A nanobody against a phage protein, replacement by replacement

The most distinctive residue of this site is a phenylalanine on a strand, followed directly by a glycine in a loop. The site also takes in several aliphatic and polar strand residues, and a helix that ends in two arginines and a leucine before turning through a pair of glycines. The target is a phage protein, possibly just one domain of it, and the binder is a nanobody of 120 residues.

Target sequence: MKIYVVKFGNQFYRSDQRSIGANTLSIVDILQSARWFDNLEEANQVSRRLGGLTQVYELVTVDHEEVE

Starting nanobody: QVQLQESGGGLVQPGGSLRLSCAASGSISSLSAVGWYRQAPGKQREQVATIYRAGFPYYADSVKGRFTISRDNAKNTVYLQMNSLKPEDTAVYYCNAADYYYVDEPEESWGQGTQVTVSS

Predicted complex (target, then binder):
Amino acid sequence: MKIYVVKFGNQFYRSDQRSIGANTLSIVDILQSARWFDNLEEANQVSRRLGGLTQVYELVTVDHEEVE
Amino acid sequence: QVQLQESGGGLVQPGGSLRLSCAASGSISSLSAVGWYRQAPGKQREQVATIYRAGFPYYADSVKGRFTISRDNAKNTVYLQMNSLKPEDTAVYYCNAADYYYVDEPEESWGQGTQVTVSS
Repeated sequence: MKIYVVKFGNQFYRSDQRSIGANTLSIVDILQSARWFDNLEEANQVSRRLGGLTQVYELVTVDHEEVE
Repeated sequence: QVQLQESGGGLVQPGGSLRLSCAASGSISSLSAVGWYRQAPGKQREQVATIYRAGFPYYADSVKGRFTISRDNAKNTVYLQMNSLKPEDTAVYYCNAADYYYVDEPEESWGQGTQVTVSS
């Protein structure tokens, strides 16, 4: 399963408001709190608009170390 | 692809100030990000300050409140105002420009670096 995130250096895009009179950009320090996109082009549209880098992660099942 | 030239480095006493400049050979307003990285001897290069296309800045925790990044789009120049300098700020400072518009063709440009030395 692939997910896409938008990076700003070591930080990640979470959300913003584009239609209200103030920019409300939320950026987080950990991947788990980032906005996860399931569509590359959607992530790319955010990256192009804000100046971020689209990064792909592939989620895989881990057989022997996932709980320890 | 832009060419970058830093200037403004030098030797300064603790508590002093310097302003670094980075002149670009082309437009910086359309780039994804422009900013400053630094590398001290024996350490990895680290991000110091960046202005992203949307206009918001990033600062490393170690420089927040002391450093200010700015840009002049008409002059295609990025500045780093460094105040309250500490010996720990001693490093080569590199200007960086990034364009990630084409995901399959990401581009980065680096300057040659300018030395900043903070010593009593």

Numbering runs sequentially along each chain, with no antibody scheme, and every replacement is in the nanobody. Each candidate is made from the best design so far, the incumbent, and compared with it. All structures and outcomes here come from a model: plausible predictions, but untested by experiment.

The predicted outcome of Arg53→Leu/Ala54→Gly/Val103→Tyr for engagement of the target is a loss. CDR2 gives up a positive charge and a methyl group, while CDR3 gains an aromatic ring. Neither this candidate nor the starting design docks in a way we can trust, so there are no contacts to explain the difference.

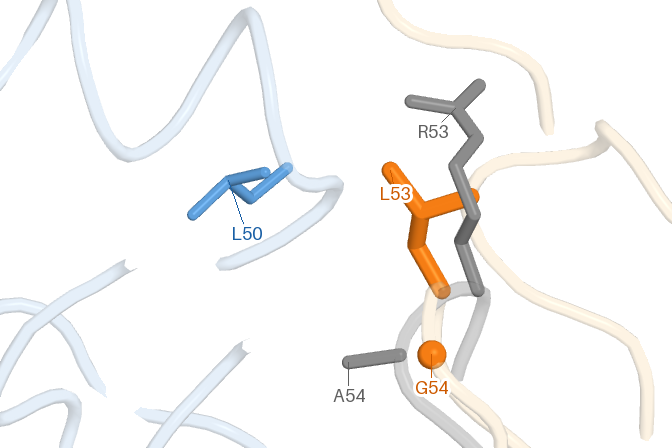
Arg53→Leu/Ala54→Gly near the target's Leu50, with the old binder laid onto the new pose; old side chains are gray, new ones orange and target residues blue. Throughout, dashed lines are the polar contacts of just the one model drawn; the discussion ignores those that don't recur across predictions.

Tyr58→Val is expected to leave binding about as it is. A small branched hydrocarbon takes the place of a phenol in CDR2, and the placement stays uncertain. The starting design remains the incumbent.

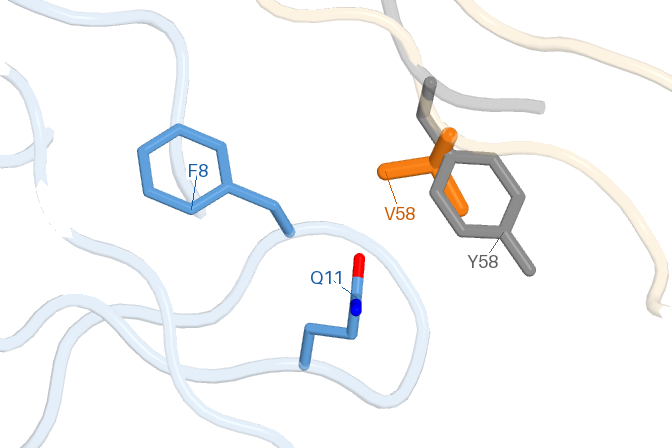
Tyr58→Val, with the target's Phe8 and Gln11.

Ser32→Asp/Arg53→Leu/Tyr100→Phe makes for a poorer binder in the prediction. Adding a carboxylate to CDR1 and removing the arginine from CDR2 both shift the nanobody toward negative charge, and CDR3 loses a hydroxyl. With no reliable pose, I cannot apportion the blame.

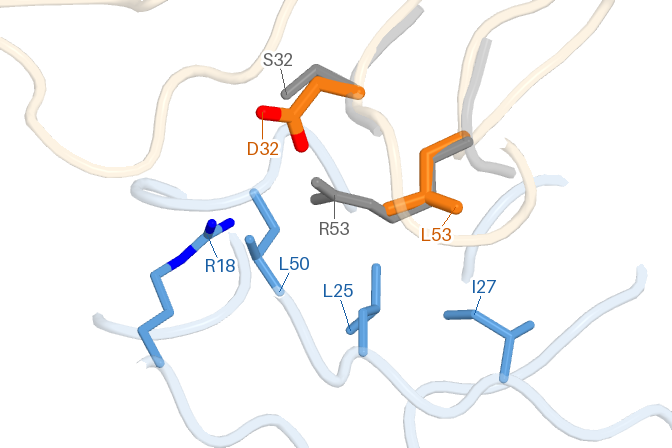
Arg53→Leu and Ser32→Asp, with the old binder laid onto the new pose and the target's Arg18, Leu25, Ile27 and Leu50 drawn.

For Arg53→Phe/Phe56→Tyr/Tyr101→Phe, the computed outcome is a loss. All three positions are now aromatic. Rings can bury a good deal of surface when they find a complementary patch, but the model settles on no such fit.

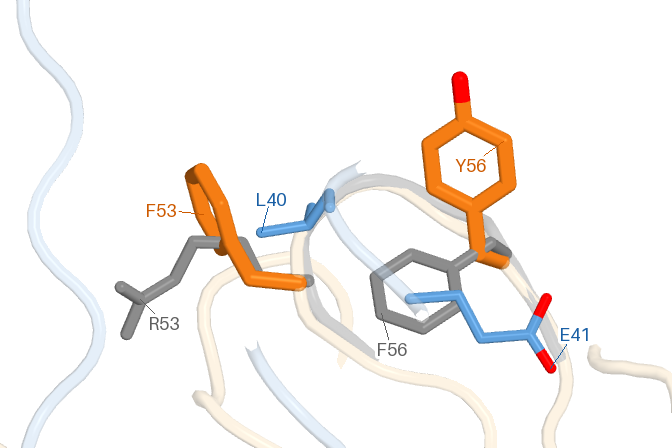
Phe56→Tyr and Arg53→Phe, with the old binder laid onto the new pose and the target's Leu40 and Glu41 drawn.

Tyr101→Asn is expected to make little difference to binding. A large CDR3 ring becomes a short amide, and the docking remains unresolved. A tie between two poorly placed designs says little about what this position could do in a formed interface.

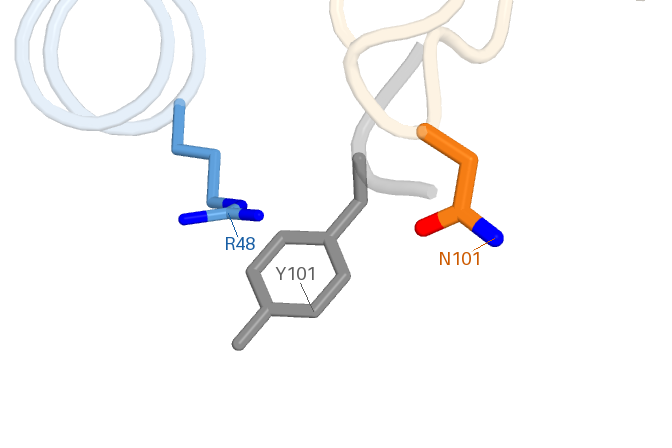
Tyr101→Asn, with the target's Arg48.

With Ser32→Tyr/Tyr100→Arg/Tyr101→Ser, the nanobody is predicted to bind less well. CDR1 gains bulk, while CDR3 trades adjacent rings for a cation and a small alcohol. Again there is no dependable geometry in which to look for a cause.

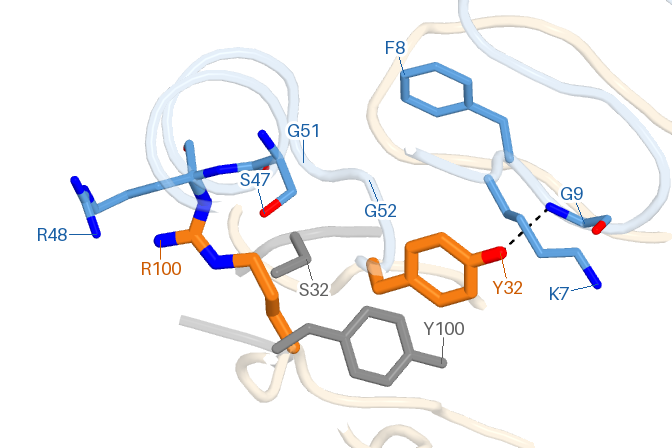
Ser32→Tyr and Tyr100→Arg, with target residues including Phe8, Arg48, Gly51 and Gly52.

The modelled result of Tyr52→Leu/Arg53→Glu/Val103→Gln is weaker engagement. CDR2 loses a ring and has a charge reversed, and a hydrophobic CDR3 position turns polar. The complex is still undefined, and none of the three can be singled out.

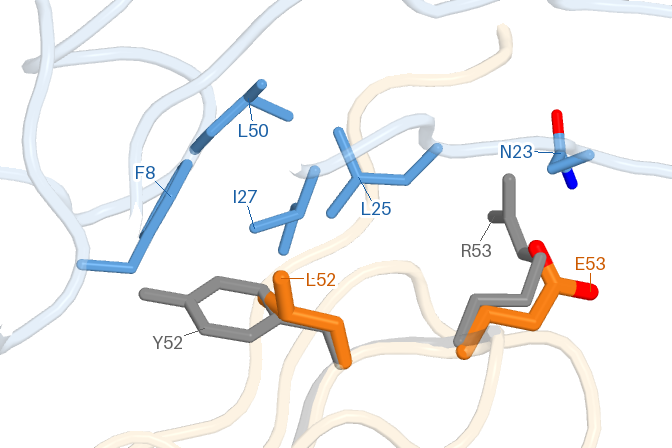
Tyr52→Leu and Arg53→Glu, with the old binder laid onto the new pose and target residues including Phe8, Leu25, Ile27 and Leu50.

Leu31→Ser/Tyr52→Phe/Arg53→Val is expected to weaken binding. It strips hydrogen-bonding groups from CDR2 and a hydrophobic side chain from CDR1, without producing a credible pose. Every candidate so far that replaces the binder's Arg53 has lost, though always with other replacements alongside. The starting design still stands.

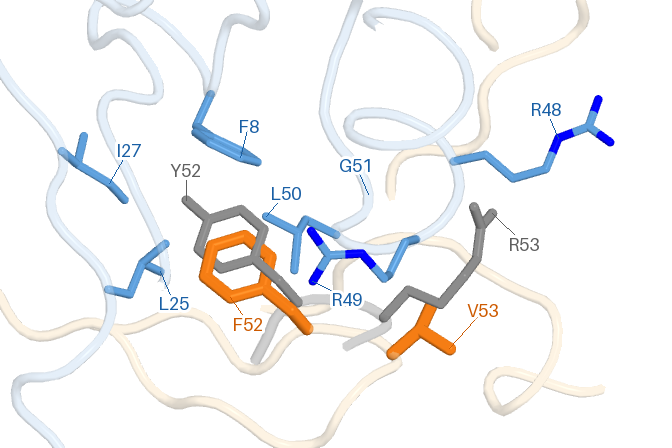
Tyr52→Phe and Arg53→Val, with the old binder laid onto the new pose and target residues including Phe8 and Arg48 through Gly51.

Tyr58→Gln makes the nanobody a better binder in the prediction, and there is now a pose we can read. The new CDR2 glutamine hydrogen-bonds to the backbone of the target's Phe8 and to the target's Gln11. Valine here changed nothing, so removing the tyrosine is evidently not enough. I infer that the position suits a flexible amide, which can both donate and accept hydrogen bonds. Gln58 is carried forward in the new incumbent.

In this pose, the binder's CDR2 spans the target's Phe8, the nonpolar pair Leu25 and Ile27, and the end of the helix. CDR1 and CDR3 meet the glycine turn and the residues on either side of it.

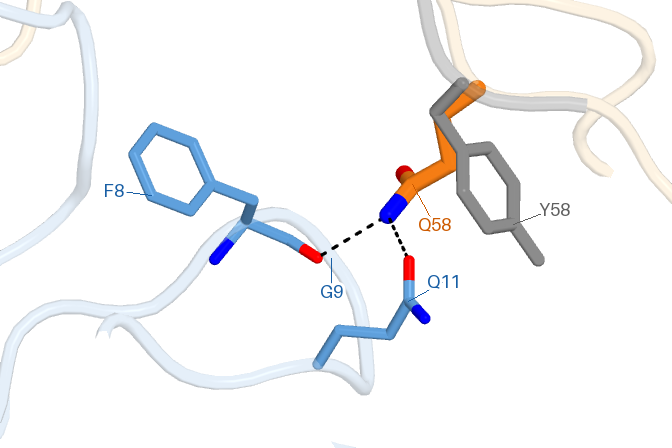
Tyr58→Gln, with the target's Phe8, Gly9 and Gln11.

The predicted outcome of Arg53→Val/Phe56→Tyr/Tyr101→Trp is a large loss. In the incumbent, Arg53 hydrogen-bonds to the backbone of the target's Arg48, Phe56 lies against the target's Leu25 and Ile27, and Tyr101 only grazes that same Arg48. Valine cannot make the side-chain bond, tyrosine brings a hydroxyl to a greasy patch, and tryptophan needs more room. Any of these might be why the model can no longer place the nanobody.

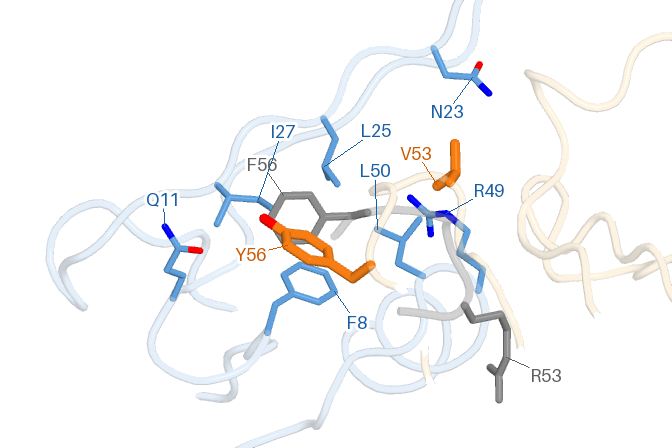
Phe56→Tyr and Arg53→Val, with target residues including Leu25, Ile27, Arg49 and Leu50.

Val103→Leu is expected to leave binding essentially unchanged. The CDR3 valine rests against the target's Thr54, whereas the longer leucine finds no lasting partner. That side-chain contact seems to be worth little in this pose, and the incumbent keeps its valine.

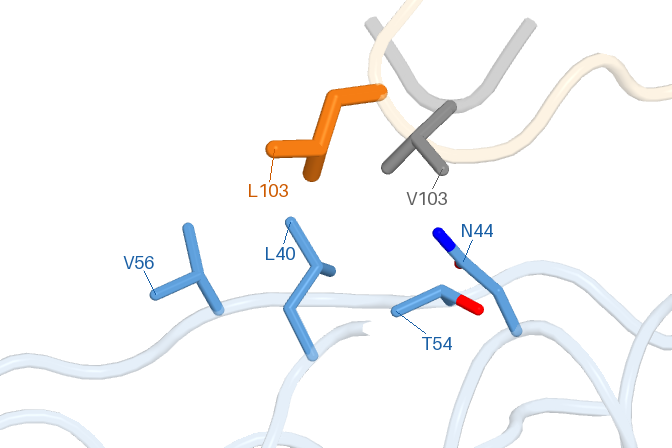
Val103→Leu, with the target's Leu40, Asn44, Thr54 and Val56.

Ser32→Ala/Tyr52→Arg/Tyr101→Thr gives a much poorer binder in the model, with no trustworthy docking left. The incumbent's Ser32 sits against the target's Gly51, and its Tyr52 both leans on the target's Phe8 and hydrogen-bonds to the backbone of Gly9. Arginine is a poor copy of a ring with a hydroxyl at its tip, which makes it my first suspect. Still, the serine hydroxyl and the light contact from Tyr101 go at the same time.

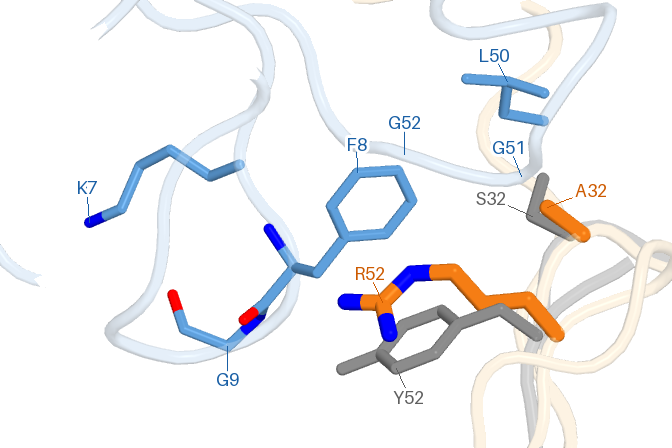
Tyr52→Arg and Ser32→Ala, laid onto the incumbent's pose, with target residues including Phe8, Gly9 and Gly51.

For Ser32→Tyr, the computed outcome is a large loss of engagement. This single replacement is enough to unsettle the whole pose. The serine's partner, the target's Gly51, has no side chain, so the binder comes right up to the target's main chain there. Most likely a phenol ring cannot fit in that space.

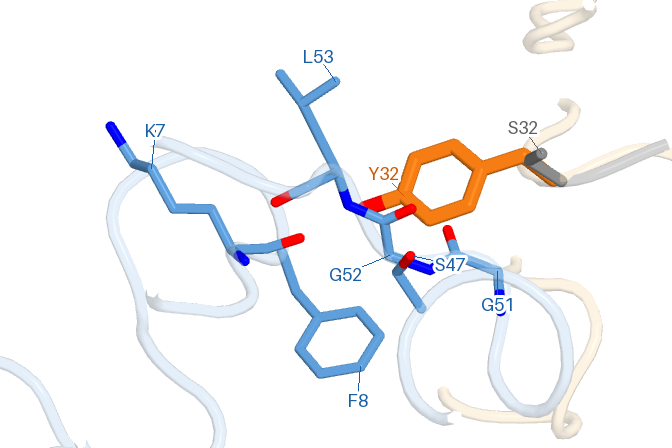
Ser32→Tyr, laid onto the incumbent's pose, with target residues including Phe8, Ser47, Gly51 and Gly52.

Ser32→Asn/Arg53→Gly/Ala54→Ser is expected to weaken binding severely. All three original residues gather around the end of the target's helix: Ser32 at its Gly51, Arg53 at the backbone of its Arg48, and Ala54 touching its Leu50 and sharing a main-chain hydrogen bond with it. The candidate enlarges both small residues and removes the arginine side chain. Crowding or the missing bond could each explain why no clear pose survives.

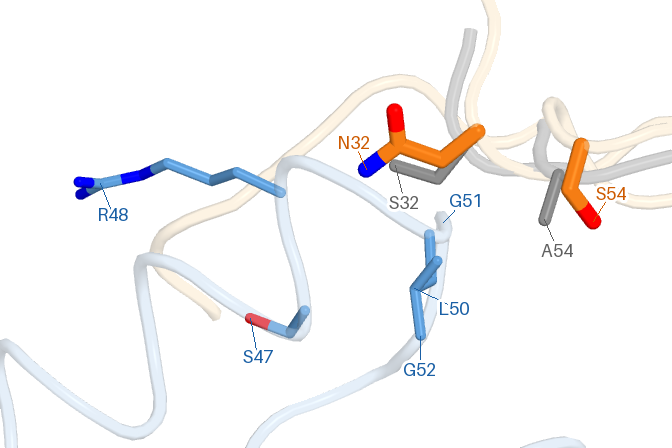
Ala54→Ser and Ser32→Asn, laid onto the incumbent's pose, with the target's Ser47, Arg48, Leu50, Gly51 and Gly52.

With Ala54→Ser/Tyr100→Lys/Tyr101→His, the nanobody is predicted to bind far worse, and its placement becomes unreliable. The incumbent's Tyr100 covers the target's Gly52 and Leu53. Lysine there would bring a positive charge close to an arginine-bearing helix, while serine puts a hydroxyl beside the target's Leu50. Both are plausible costs, but neither can be separated from the other or from the histidine.

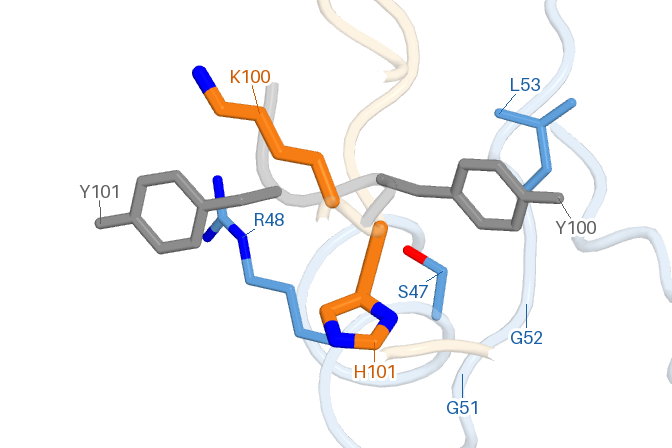
Tyr101→His and Tyr100→Lys, laid onto the incumbent's pose, with target residues including Ser47, Arg48, Gly52 and Leu53.

The modelled outcome of Tyr102→Met is no real change. Neither side chain holds a consistent contact with the target from this CDR3 position. A main-chain hydrogen bond does appear between the binder's Arg53 and the target's Leu50, but it brings no clear advantage, and the incumbent stays.

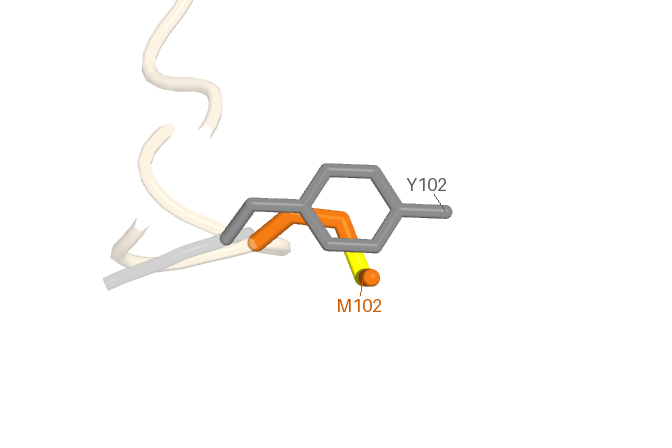
Tyr102→Met, with no target residue close enough to be drawn.

Arg53→Glu is expected to weaken binding greatly. The hydrogen bond to the backbone of the target's Arg48 goes, and the defined pose with it. One might think an acid would suit the target's Arg48 and Arg49, but the partner here is main chain. Carbonyls at the C-terminal end of a helix favor donors and positive charge, and glutamate offers neither. That reading also fits the losses of candidates carrying leucine, phenylalanine, valine or glycine here.

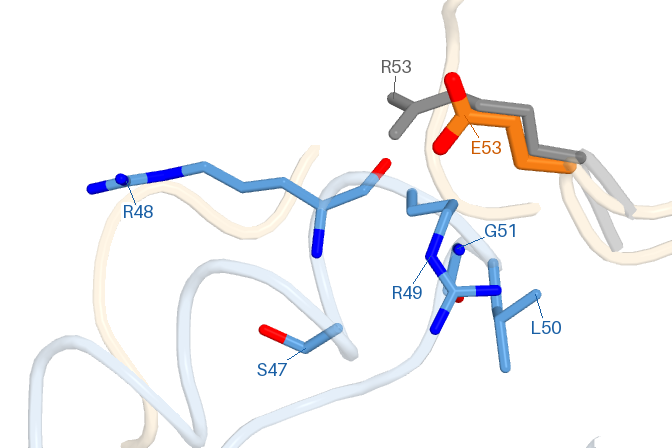
Arg53→Glu, laid onto the incumbent's pose, with the target's Ser47 through Gly51.

Ala54→Gly/Tyr100→Gly/Tyr102→Met makes the nanobody a far better binder in the prediction, and all three replacements are carried forward. Gly54 gives up the alanine's packing against the target's Leu50 but keeps the main-chain bond. Gly100 only brushes the target's Gly52 and Leu53, which the tyrosine covered. Met102 now lies against the target's Leu40 and Thr54. Elsewhere, the binder's Tyr101 gains contact with the target's Asn44 and Ser47, and its Arg53 gains the main-chain bond to the target's Leu50.

Methionine alone was neutral and found no steady partner, so its new contacts apparently depend on one or both glycines. My inference is that removing the ring at position 100 lets CDR3 settle closer to the target. Neither glycine is tested alone, however, and Ala54→Gly also appeared in an earlier losing combination, so the credit belongs to the set.

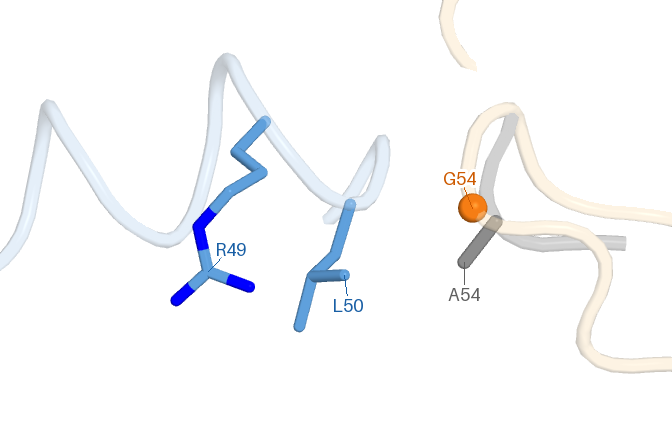
Ala54→Gly, with the target's Arg49 and Leu50.

The best design overall is therefore the starting nanobody with Ala54→Gly/Tyr58→Gln/Tyr100→Gly/Tyr102→Met. It is predicted to bind far better than the start, with an interface modelled at moderate confidence.

Final nanobody: QVQLQESGGGLVQPGGSLRLSCAASGSISSLSAVGWYRQAPGKQREQVATIYRGGFPQYADSVKGRFTISRDNAKNTVYLQMNSLKPEDTAVYYCNAADGYMVDEPEESWGQGTQVTVSS

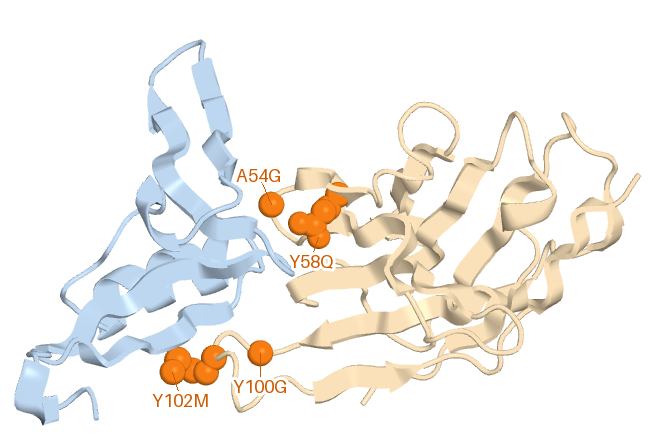
The whole final complex, with the target pale blue, the binder pale orange and the side chains that differ from the start as orange spheres.

Around the target's Phe8, the predictions favor aromatic packing edged with hydrogen bonds. The binder's Tyr52 supplies a ring against Phe8 and a bond to the Gly9 backbone, its Phe56 covers the target's Phe8, Leu25 and Ile27, and its Gln58 offers an amide to the Phe8 backbone and Gln11. Of these, only the glutamine is supported by a single replacement. At the end of the target's helix, they favor a long cationic donor at binder position 53 and very small residues beside it, serine at 32 and glycine at 54.

In CDR3, the favored arrangement is glycine at 100, tyrosine at 101 along the target's Asn44, Ser47 and Arg48, and a flexible hydrophobic methionine at 102 against the target's Leu40 and Thr54. The binder's residues 101 and 103 make main-chain hydrogen bonds with that Thr54, much as a neighboring strand would. The binder's Val103 rests against the target's Leu53 and Gln55, and its Pro106 also meets that leucine.

The clearest things to avoid, by these predictions, are bulk at binder position 32 and an acid at 53. More tentatively, they disfavor any other replacement of Arg53, a hydroxyl at 54 or 56, and the loss of tyrosine at 52. Many of the target's hydrogen-bond partners here are main-chain atoms, and the modelled binding is best when the nanobody has the right groups to meet them and room to get close.